# Mutational analysis of an antibody Fv modelled against barstar

The starting design was an antibody Fv modelled on a largely helical face of barstar, the barnase inhibitor, from Actinomadura. The binding outcomes and structures described here were all computed, and none was measured.

Target sequence: MTSLPPWLTLTSDPVRAAVDGHACRTRAALFHEAARALGFPDYFGHNWDAFLDCLRDLDRPVLTVARADELLAEEDPRDLAILLEILAERDVPTTLATASERMPGLRTRLAAALPSPER

Starting design: VH: QVQLQESGAELMKPGASVKLSCKTSGYTGRFYIIEWLKQRPGHGLEWVGEIFPRFGTTKYNEKFKGRATFTADTSSNMAYMQLSSLTTEDSAIYYCARVAFQTKGPGRYWGQGTSVTVSS VL: DIVMTQSPSSLSVSAGEKVTLSCKSSQSLSWGDNKNNFLAWYQQKPGQAPKLLIYGASTRFSGVPDRFTGSGSGTDFTLTISSVQAEDLAVYYCQNRFYSPRTFGAGTKLELK

Predicted starting complex, target first:
């Protein structure tokens, strides 16, 4: 296994996911699905600043994503990097799940989105 | 209207250091990346690296690592690139570009470029 | 580092002609279903900074005329200008947006007769 931060787990095992990566291939779709799944207020602004602020107001949120290889897959790779940095900043236990045959693709995306190894 | 204003032209001697600046106006989001690019006459574009100011993270093209340093001041919407141990090969136009993460695809904005000339 | 190879290096065409510019990467810029192609096209007019034309290999940036079409996947990409206009005189660059360093191709210079 690669060296992952303690808040992040990858698995190919079956999971009960709050969010489906297939429904979250774009930034806009992710904001819609996350707001539903995490219970963001109806005044949520659907941007990264609002996402960070709403997440800060939650009591010990956790995030489990099915088909995680598809999460933000239609966006610039740095959108996934932003999501990961926000989750890290808030220490949100996060599980990214996908089928074994799709796991190499997910790992490739995470490698591109995470900071350089010397960090 | 998002605009990036780069600092003025620099005339430098070999061995010196230069610090270029990039100021953004018309954008208020906290999540953006500033990329730095180099273009020598008769050559294509070269990615020097990037900084993500909100998190203070940087990535450098290995070709410039150790000589290029990126910093930013988010309160003033300023980004900086310092390039040390200058040689004549560093003579180029240097661009900053801002990658903004909006709901409708990538927002990408370029500065006008800063000319750096290194000569004996 | 990913090598981005553009061809031709230059071409000269008449207004109204269709042109196709090639960009090839040394490694795939996509994974999975090939819909996630992290390739951008830029236009640089003389004396100006580059401007984004196409991102995601095939998506036009806001305000880019319909005559510009990006296509391709994996390692092979094209930019097609369906009816070249006088204002299209420029150098066109492709860029890898997936791997660090985010390398550019050497450019294709488009000239009008």
């Amino acid at each position: 296994m690669t060296s992952l931060p303690p808040w992040l787990t990858l698995t190919s095992d079956p999971v009960r996911a709050a969010v489906d990566g297939h429904a979250c291939r774009t930034r806009a779709a992710l904001f819609h699905e996350a707001a539903r799944a995490l219970g963001f207020p109806d005044y949520f602004g659907h941007n990264w600043d609002a996402f960070l602020d709403c997440l800060r107001d939650l009591d010990r949120p956790v995030l489990t994503v099915a088909r995680a290889d598809e999460l933000l897959a239609e966006e610039d790779p740095r959108d996934l990097a932003i999501l990961l940095e926000i989750l890290a900043e808030r220490d949100v236990p996060t599980t990214l799940a996908t089928a074994s045959e799709r796991m190499p693709g997910l790992r490739t995306r995470l490698a591109a989105a995470l900071p350089s190894p010397e960090r | 209207q998002v605009q990036l204003q780069e600092s003025g032209a620099e005339l430098m001697k070999p061995g010196a250091s230069v610090k270029l600046s990039c100021k953004t106006s018309g954008y208020t989001g906290r999540f953006y990346i500033i990329e730095w690019l180099k273009q020598r006459p008769g050559h294509g574009l070269e990615w020097v690296g990037e900084i993500f100011p909100r998190f203070g993270t940087t990535k450098y093209n290995e070709k410039f690592k150790g000589r290029a340093t990126f910093t930013a001041d988010t309160s003033s919407n300023m980004a900086y690139m310092q390039l040390s141990s200058l040689t004549t090969e560093d003579s180029a136009i240097y661009y900053c570009a801002r990658v903004a993460f909006q709901t409708k695809g990538p927002g990408r904005y370029w500065g006008q470029g800063t000319s750096v000339t290194v000569s004996s | 580092d990913i090598v981005m190879t553009q061809s031709p290096s230059s071409l000269s065409v008449s207004a109204g002609e269709k042109v196709t510019l090639s960009c090839k990467s040394s490694q795939s810029l996509s994974w999975g279903d090939n819909k996630n192609n992290f390739l951008a096209w830029y236009q640089q007019k003389p004396g100006q900074a580059p401007k984004l034309l196409i991102y995601g290999a095939s998506t036009r940036f806001s305000g880019v005329p319909d005559r510009f079409t990006g296509s391709g996947s994996g390692t092979d990409f094209t930019l097609t200008i369906s009816s070249v206009q006088a204002e299209d005189l420029a150098v066109y660059y492709c860029q890898n947006r997936f791997y660090s360093p985010r390398t550019f191709g050497a450019g294709t210079k488009l000239e009008l007769k």

Numbering is sequential along each chain and follows no antibody scheme. Binder residues are labelled heavy or light, and unlabelled residues are the target's. The heavy-chain loops lay across the helices bearing Asp49 and Ile82 and approached Arg78, while the light chain sat beside Pro77 and Arg109. Each mutant was made from, and compared with, the best design at that point, called the incumbent.

## 1. Heavy Arg54Glu

Heavy Arg54, in CDR-H2, formed a salt bridge with Glu89 and lay near the like-charged Arg56. Reversing its charge was predicted to be strongly deleterious. No reliable binding mode emerged, plausibly because a carboxylate at this position would repel Glu89.

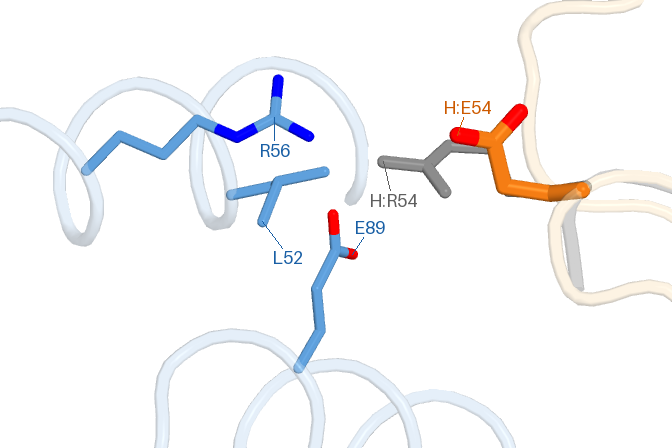
Heavy Arg54Glu beside Leu52, Arg56 and Glu89, with the old side chain gray, the new one orange and target residues blue. These views use one predicted model apiece and draw its polar contacts as dashes; the text goes by what most predictions agree on, which may be fewer bonds.

## 2. Heavy Phe31Glu + heavy Arg108Lys

Heavy Phe31, in CDR-H1, rested against Trp48, Asp49, Leu52, Ile82 and Ile86, whereas heavy Arg108, in CDR-H3, had no consistent partner. The mutant ranked far worse and could not be placed with confidence. The likelier cause was the introduction of an acid into a mostly hydrophobic patch beside Asp49.

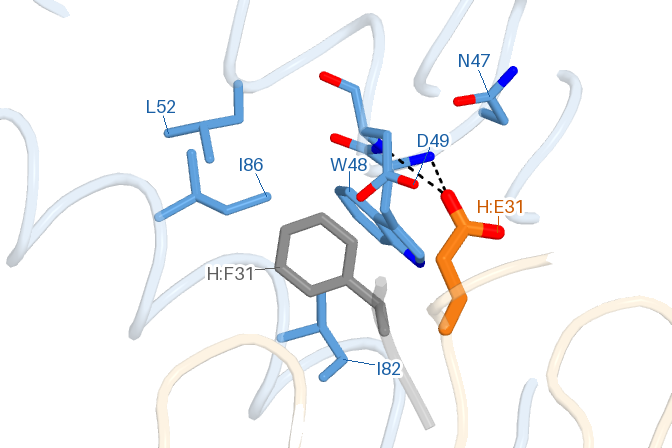
Heavy Phe31Glu with Trp48, Asp49, Leu52, Ile82 and Ile86.

## 3. Heavy Lys104Tyr

Heavy Lys104, in CDR-H3, only grazed Arg27. The calculation strongly favored its replacement, and this mutant became the incumbent. The tyrosine lay against Ala28, as did heavy Thr103, which also hydrogen-bonded to the His46 backbone. Heavy Glu35 gained a salt bridge with Arg78. Removing a positive charge near Arg27 may have let the loop settle closer.

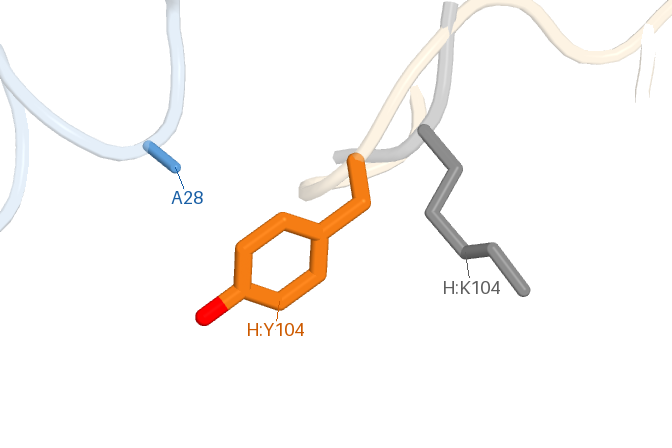
Heavy Lys104Tyr next to Ala28.

## 4. Heavy Phe31Tyr + heavy Val99Leu

Heavy Phe31 occupied the hydrophobic patch, and heavy Val99, at the base of CDR-H3, brushed Arg78. The pair was predicted to bind worse. The leucine reached Asp76, but the tyrosine lost contact with Leu52, and heavy Arg30 lost its hydrogen bond to the Asp49 backbone. The patch may tolerate a hydroxyl poorly, although the mutations were not separated.

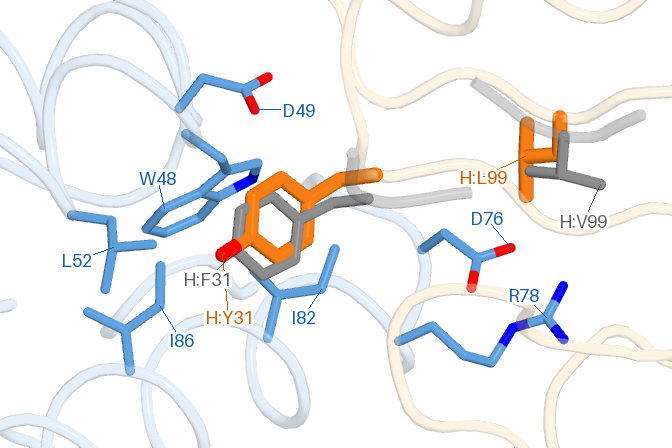
Heavy Phe31Tyr + heavy Val99Leu with Trp48, Leu52, Asp76, Arg78 and Ile82.

## 5. Heavy Arg54Met + light Trp31Phe

Heavy Arg54 still paired with Glu89, while light Trp31, in CDR-L1, had no persistent contact in this incumbent. The combination was predicted to be neutral and was not kept. The methionine gave up the salt bridge and just reached Leu52, and the phenylalanine met Thr108. Either the bridge was dispensable or the light-chain mutation offset its loss.

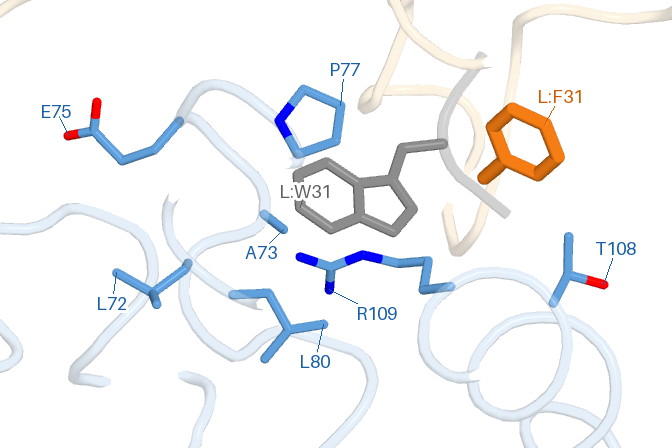
Light Trp31Phe near Pro77, Thr108 and Arg109.

## 6. Heavy Val99Asp + heavy Phe101Ile

Heavy Val99 lay at the edge of Arg78, and heavy Phe101, also in CDR-H3, contacted Trp48, Arg78, Asp79 and Ile82. This mutant ranked far below the incumbent. The aspartate formed a salt bridge with Arg78, but the isoleucine lost Trp48 and Asp79, and heavy Arg30 lost backbone hydrogen bonds with Asp49. A new ion pair apparently could not replace the ring's broad contact.

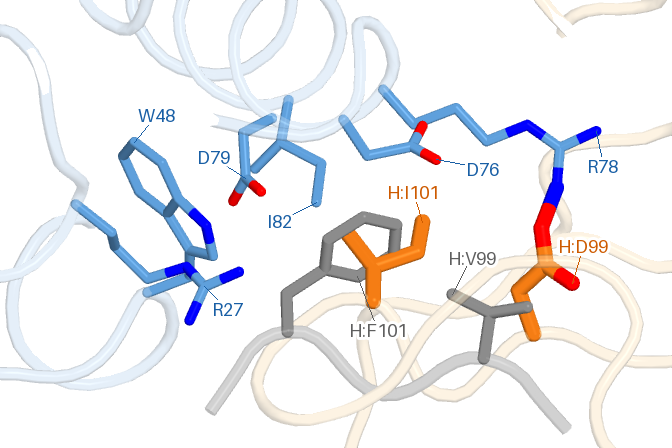
Heavy Val99Asp + heavy Phe101Ile with Trp48, Arg78, Asp79 and Ile82.

## 7. Heavy Ile33Leu + heavy Phe101Tyr

Heavy Ile33, in CDR-H1, leaned on Arg78, a partner it shared with heavy Phe101. Conservative as they were, the mutations were strongly disfavored by the calculation. The leucine kept Arg78, and the tyrosine kept the ring's contacts except that with Trp48. Such small shifts did not explain the size of the penalty.

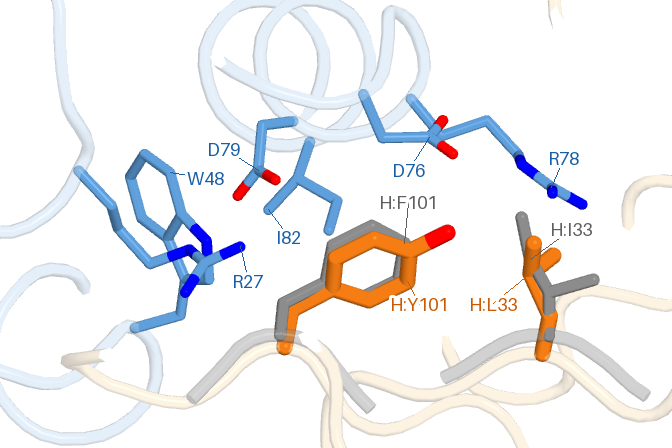
Heavy Ile33Leu + heavy Phe101Tyr with Trp48, Arg78, Asp79 and Ile82.

## 8. Heavy Phe101Ser + light Phe98Trp

Heavy Phe101 spanned Trp48 and the helix carrying Ile82, while light Phe98, in CDR-L3, touched Pro77 and Ala112. Predicted binding was much worse, and the model gave no dependable complex. Serine probably left a central gap, though the bulkier tryptophan may also have interfered.

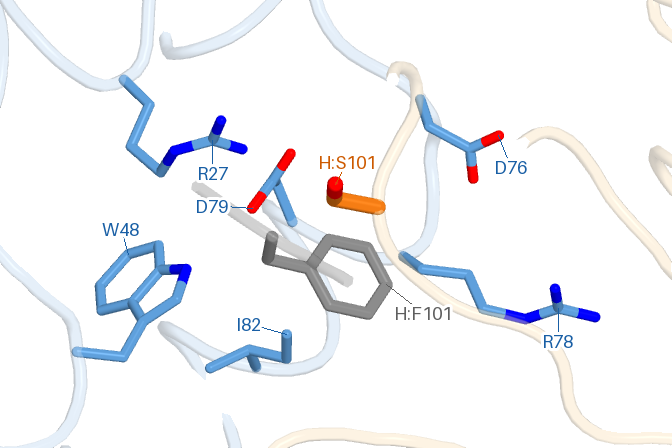
Heavy Phe101Ser with Trp48, Arg78, Asp79 and Ile82.

## 9. Light Phe38Tyr + light Arg97Leu

Light Phe38, in CDR-L1, rested on Pro77. Light Arg97, in CDR-L3, formed a salt bridge with Asp76 but sat close to Arg78. The pair was predicted to be beneficial and was carried forward in the new incumbent. The tyrosine retained Pro77 and hydrogen-bonded to the Ala73 backbone, while the leucine skimmed Pro77. The added bond, reduced repulsion from Arg78, or both may have outweighed the lost bridge.

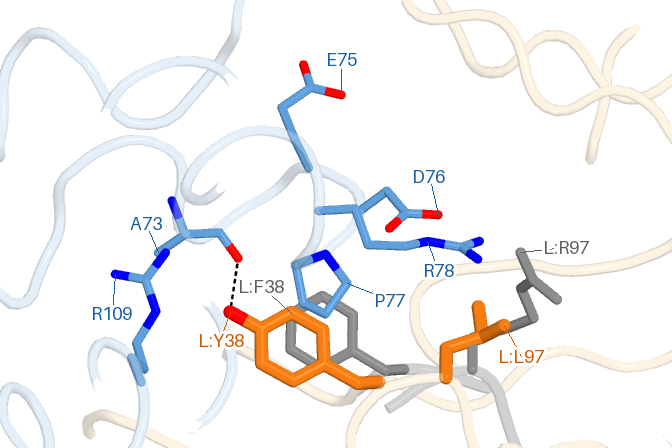
Light Phe38Tyr + light Arg97Leu with Ala73, Asp76, Pro77 and Arg78.

## 10. Heavy Tyr104Thr + light Leu97Val

Heavy Tyr104 contacted Ala28, and light Leu97 lay at the margin of Pro77. The mutant ranked about level with the incumbent, which stayed in place. Threonine and valine made only glancing contact with Arg27 and Pro77, respectively. This suggested that shedding the original positive charges had mattered more than the particular replacements.

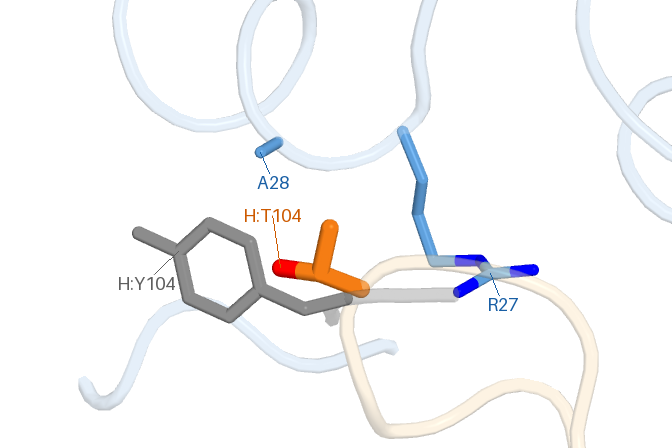
Heavy Tyr104Thr with Arg27 and Ala28.

## 11. Heavy Phe55Tyr + light Tyr38Phe

Heavy Phe55, in CDR-H2, lay against Glu85, while light Tyr38 touched Pro77 and bonded to the Ala73 backbone. The calculation was indifferent to this pair, and it was not adopted. Heavy Tyr55 gained a hydrogen bond to Glu89 as light Phe38 lost the one to Ala73, so the effects may have cancelled.

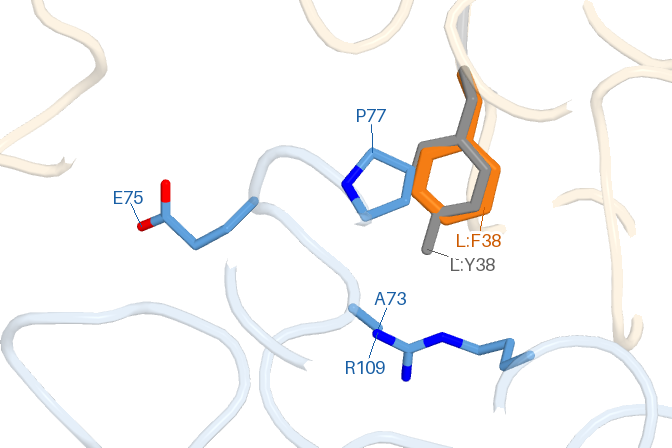
Light Tyr38Phe with Ala73 and Pro77.

## 12. Heavy Arg30Val + light Arg102Lys

Heavy Arg30, in CDR-H1, made salt bridges with Asp49 and Asp53, as well as backbone hydrogen bonds with Asp49. Light Arg102, in CDR-L3, lay against Arg78 despite their like charges. The mutant ranked worse. Valine kept only a faint contact with Asp49, and lysine lost the packing while keeping the repulsion. Leaving the aspartates unpaired was probably the larger cost.

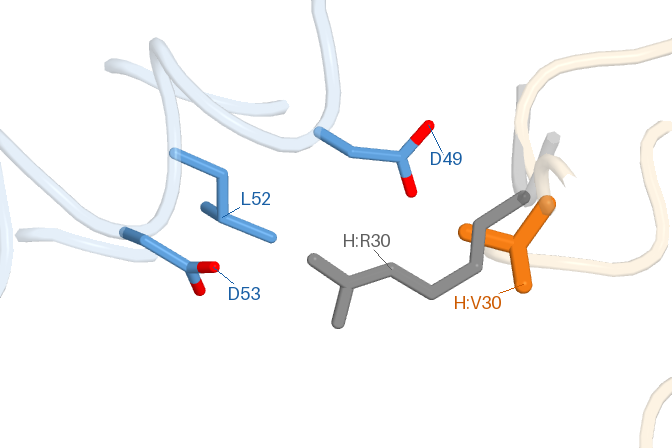
Heavy Arg30Val with Asp49, Leu52 and Asp53.

## 13. Heavy Arg54Ile

This mutation changed only heavy Arg54, the salt-bridge partner of Glu89. It was predicted to be deleterious. Isoleucine scarcely reached Leu52, and heavy Arg30 lost its hydrogen bond to the Asp49 backbone. Since methionine had been tolerated in mutant 5, albeit with a second mutation, the branched shape may have mattered alongside the lost charge.

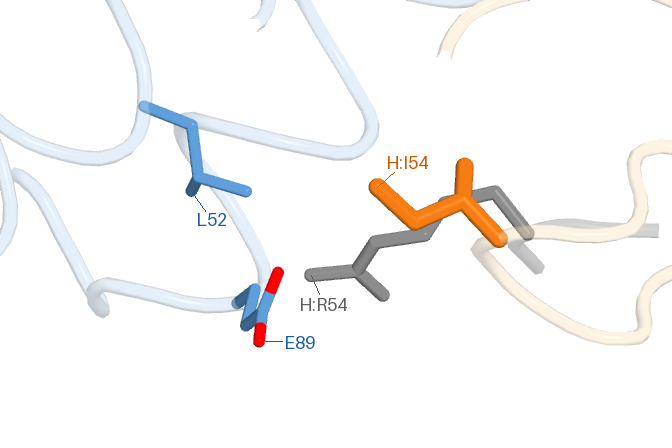
Heavy Arg54Ile with Leu52 and Glu89.

## 14. Heavy Phe101Tyr + light Tyr38Pro

In this incumbent, heavy Phe101 contacted Asp76, Arg78, Asp79 and Ile82, and light Tyr38 engaged Ala73 and Pro77. The calculation disfavored the pair. Heavy Tyr101 kept its neighbors and added a hydrogen bond to Arg78. The proline kept Pro77 but lost the bond to Ala73, and light Asn36 switched from Arg25 to the Ala73 backbone. Proline may have distorted CDR-L1, though heavy Tyr101 had also featured in the disfavored mutant 7.

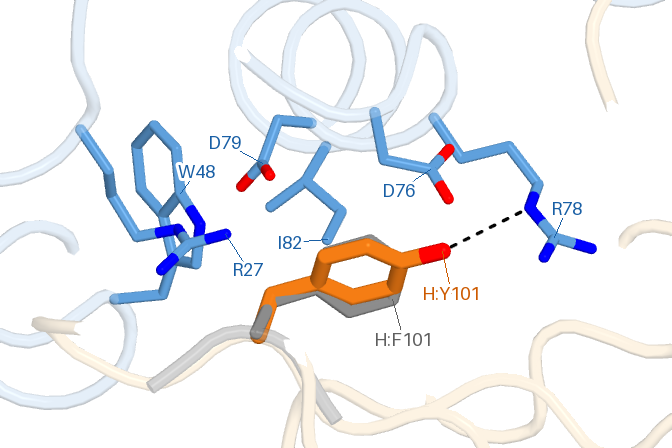
Heavy Phe101Tyr with Asp76, Arg78, Asp79 and Ile82.

## 15. Heavy Phe55Tyr + light Trp31Ala

Heavy Phe55 rested on Glu85, and light Trp31 now contacted Gly105, Thr108 and Arg109. This mutant was predicted to bind better and became the incumbent. The tyrosine again hydrogen-bonded to Glu89, this time with light Tyr38 intact, while the alanine kept only slight contact with the tryptophan's partners. The added bond was a plausible source of the gain, but removing the bulky ring may also have helped.

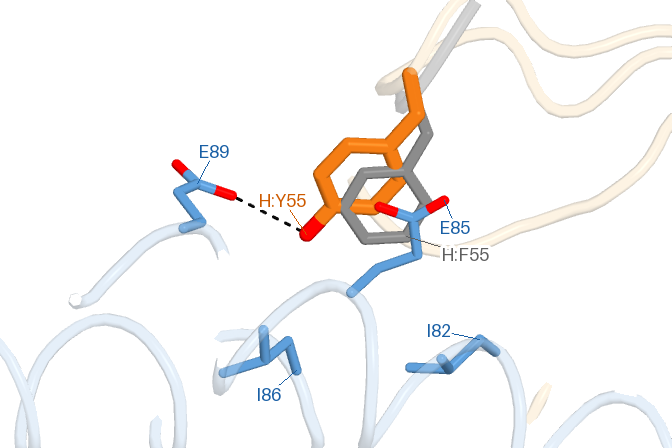
Heavy Phe55Tyr with Ile82, Glu85, Ile86 and Glu89.

## The final design

Mutant 15 was the best overall, ranking far better than the start with a confidently predicted interface. It carried heavy Phe55Tyr + Lys104Tyr and light Trp31Ala + Phe38Tyr + Arg97Leu.

Final design: VH: QVQLQESGAELMKPGASVKLSCKTSGYTGRFYIIEWLKQRPGHGLEWVGEIFPRYGTTKYNEKFKGRATFTADTSSNMAYMQLSSLTTEDSAIYYCARVAFQTYGPGRYWGQGTSVTVSS VL: DIVMTQSPSSLSVSAGEKVTLSCKSSQSLSAGDNKNNYLAWYQQKPGQAPKLLIYGASTRFSGVPDRFTGSGSGTDFTLTISSVQAEDLAVYYCQNLFYSPRTFGAGTKLELK

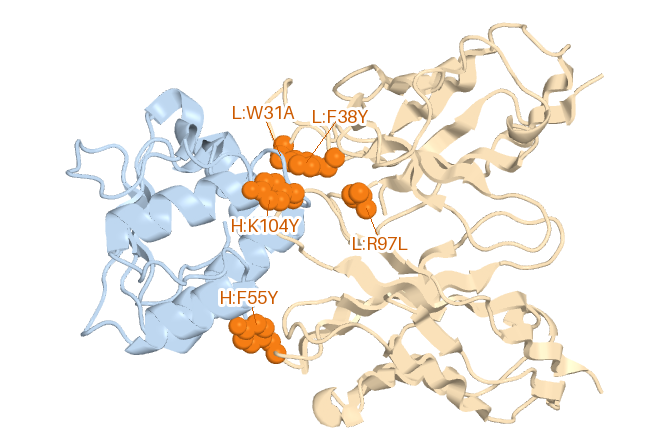
The final complex, with the target pale blue, the binder pale orange and side chains that differ from the start as orange spheres.

## What the predictions favored

The predictions favored phenylalanine at heavy 31, against Trp48, Leu52, Ile82 and Ile86, and at heavy 101, against Arg78, Asp79 and Ile82. Every mutant altering either position ranked worse, although each carried a second mutation. Arginine suited heavy 30, facing Asp49 and Asp53, and heavy 54, facing Glu89. Heavy Glu35 and Glu50 paired with Arg78 in the final model.

At the rim, the favored designs had tyrosines at heavy 55 and light 38, donating hydrogen bonds to Glu89 and the Ala73 backbone. Uncharged residues suited heavy 104, near Arg27, and light 97, near Arg78, while light 31 did not appear to need a large ring. The predictions argued against an acid at heavy 31 or 54, isoleucine at heavy 54, and even the small step from phenylalanine to tyrosine at the central aromatic positions.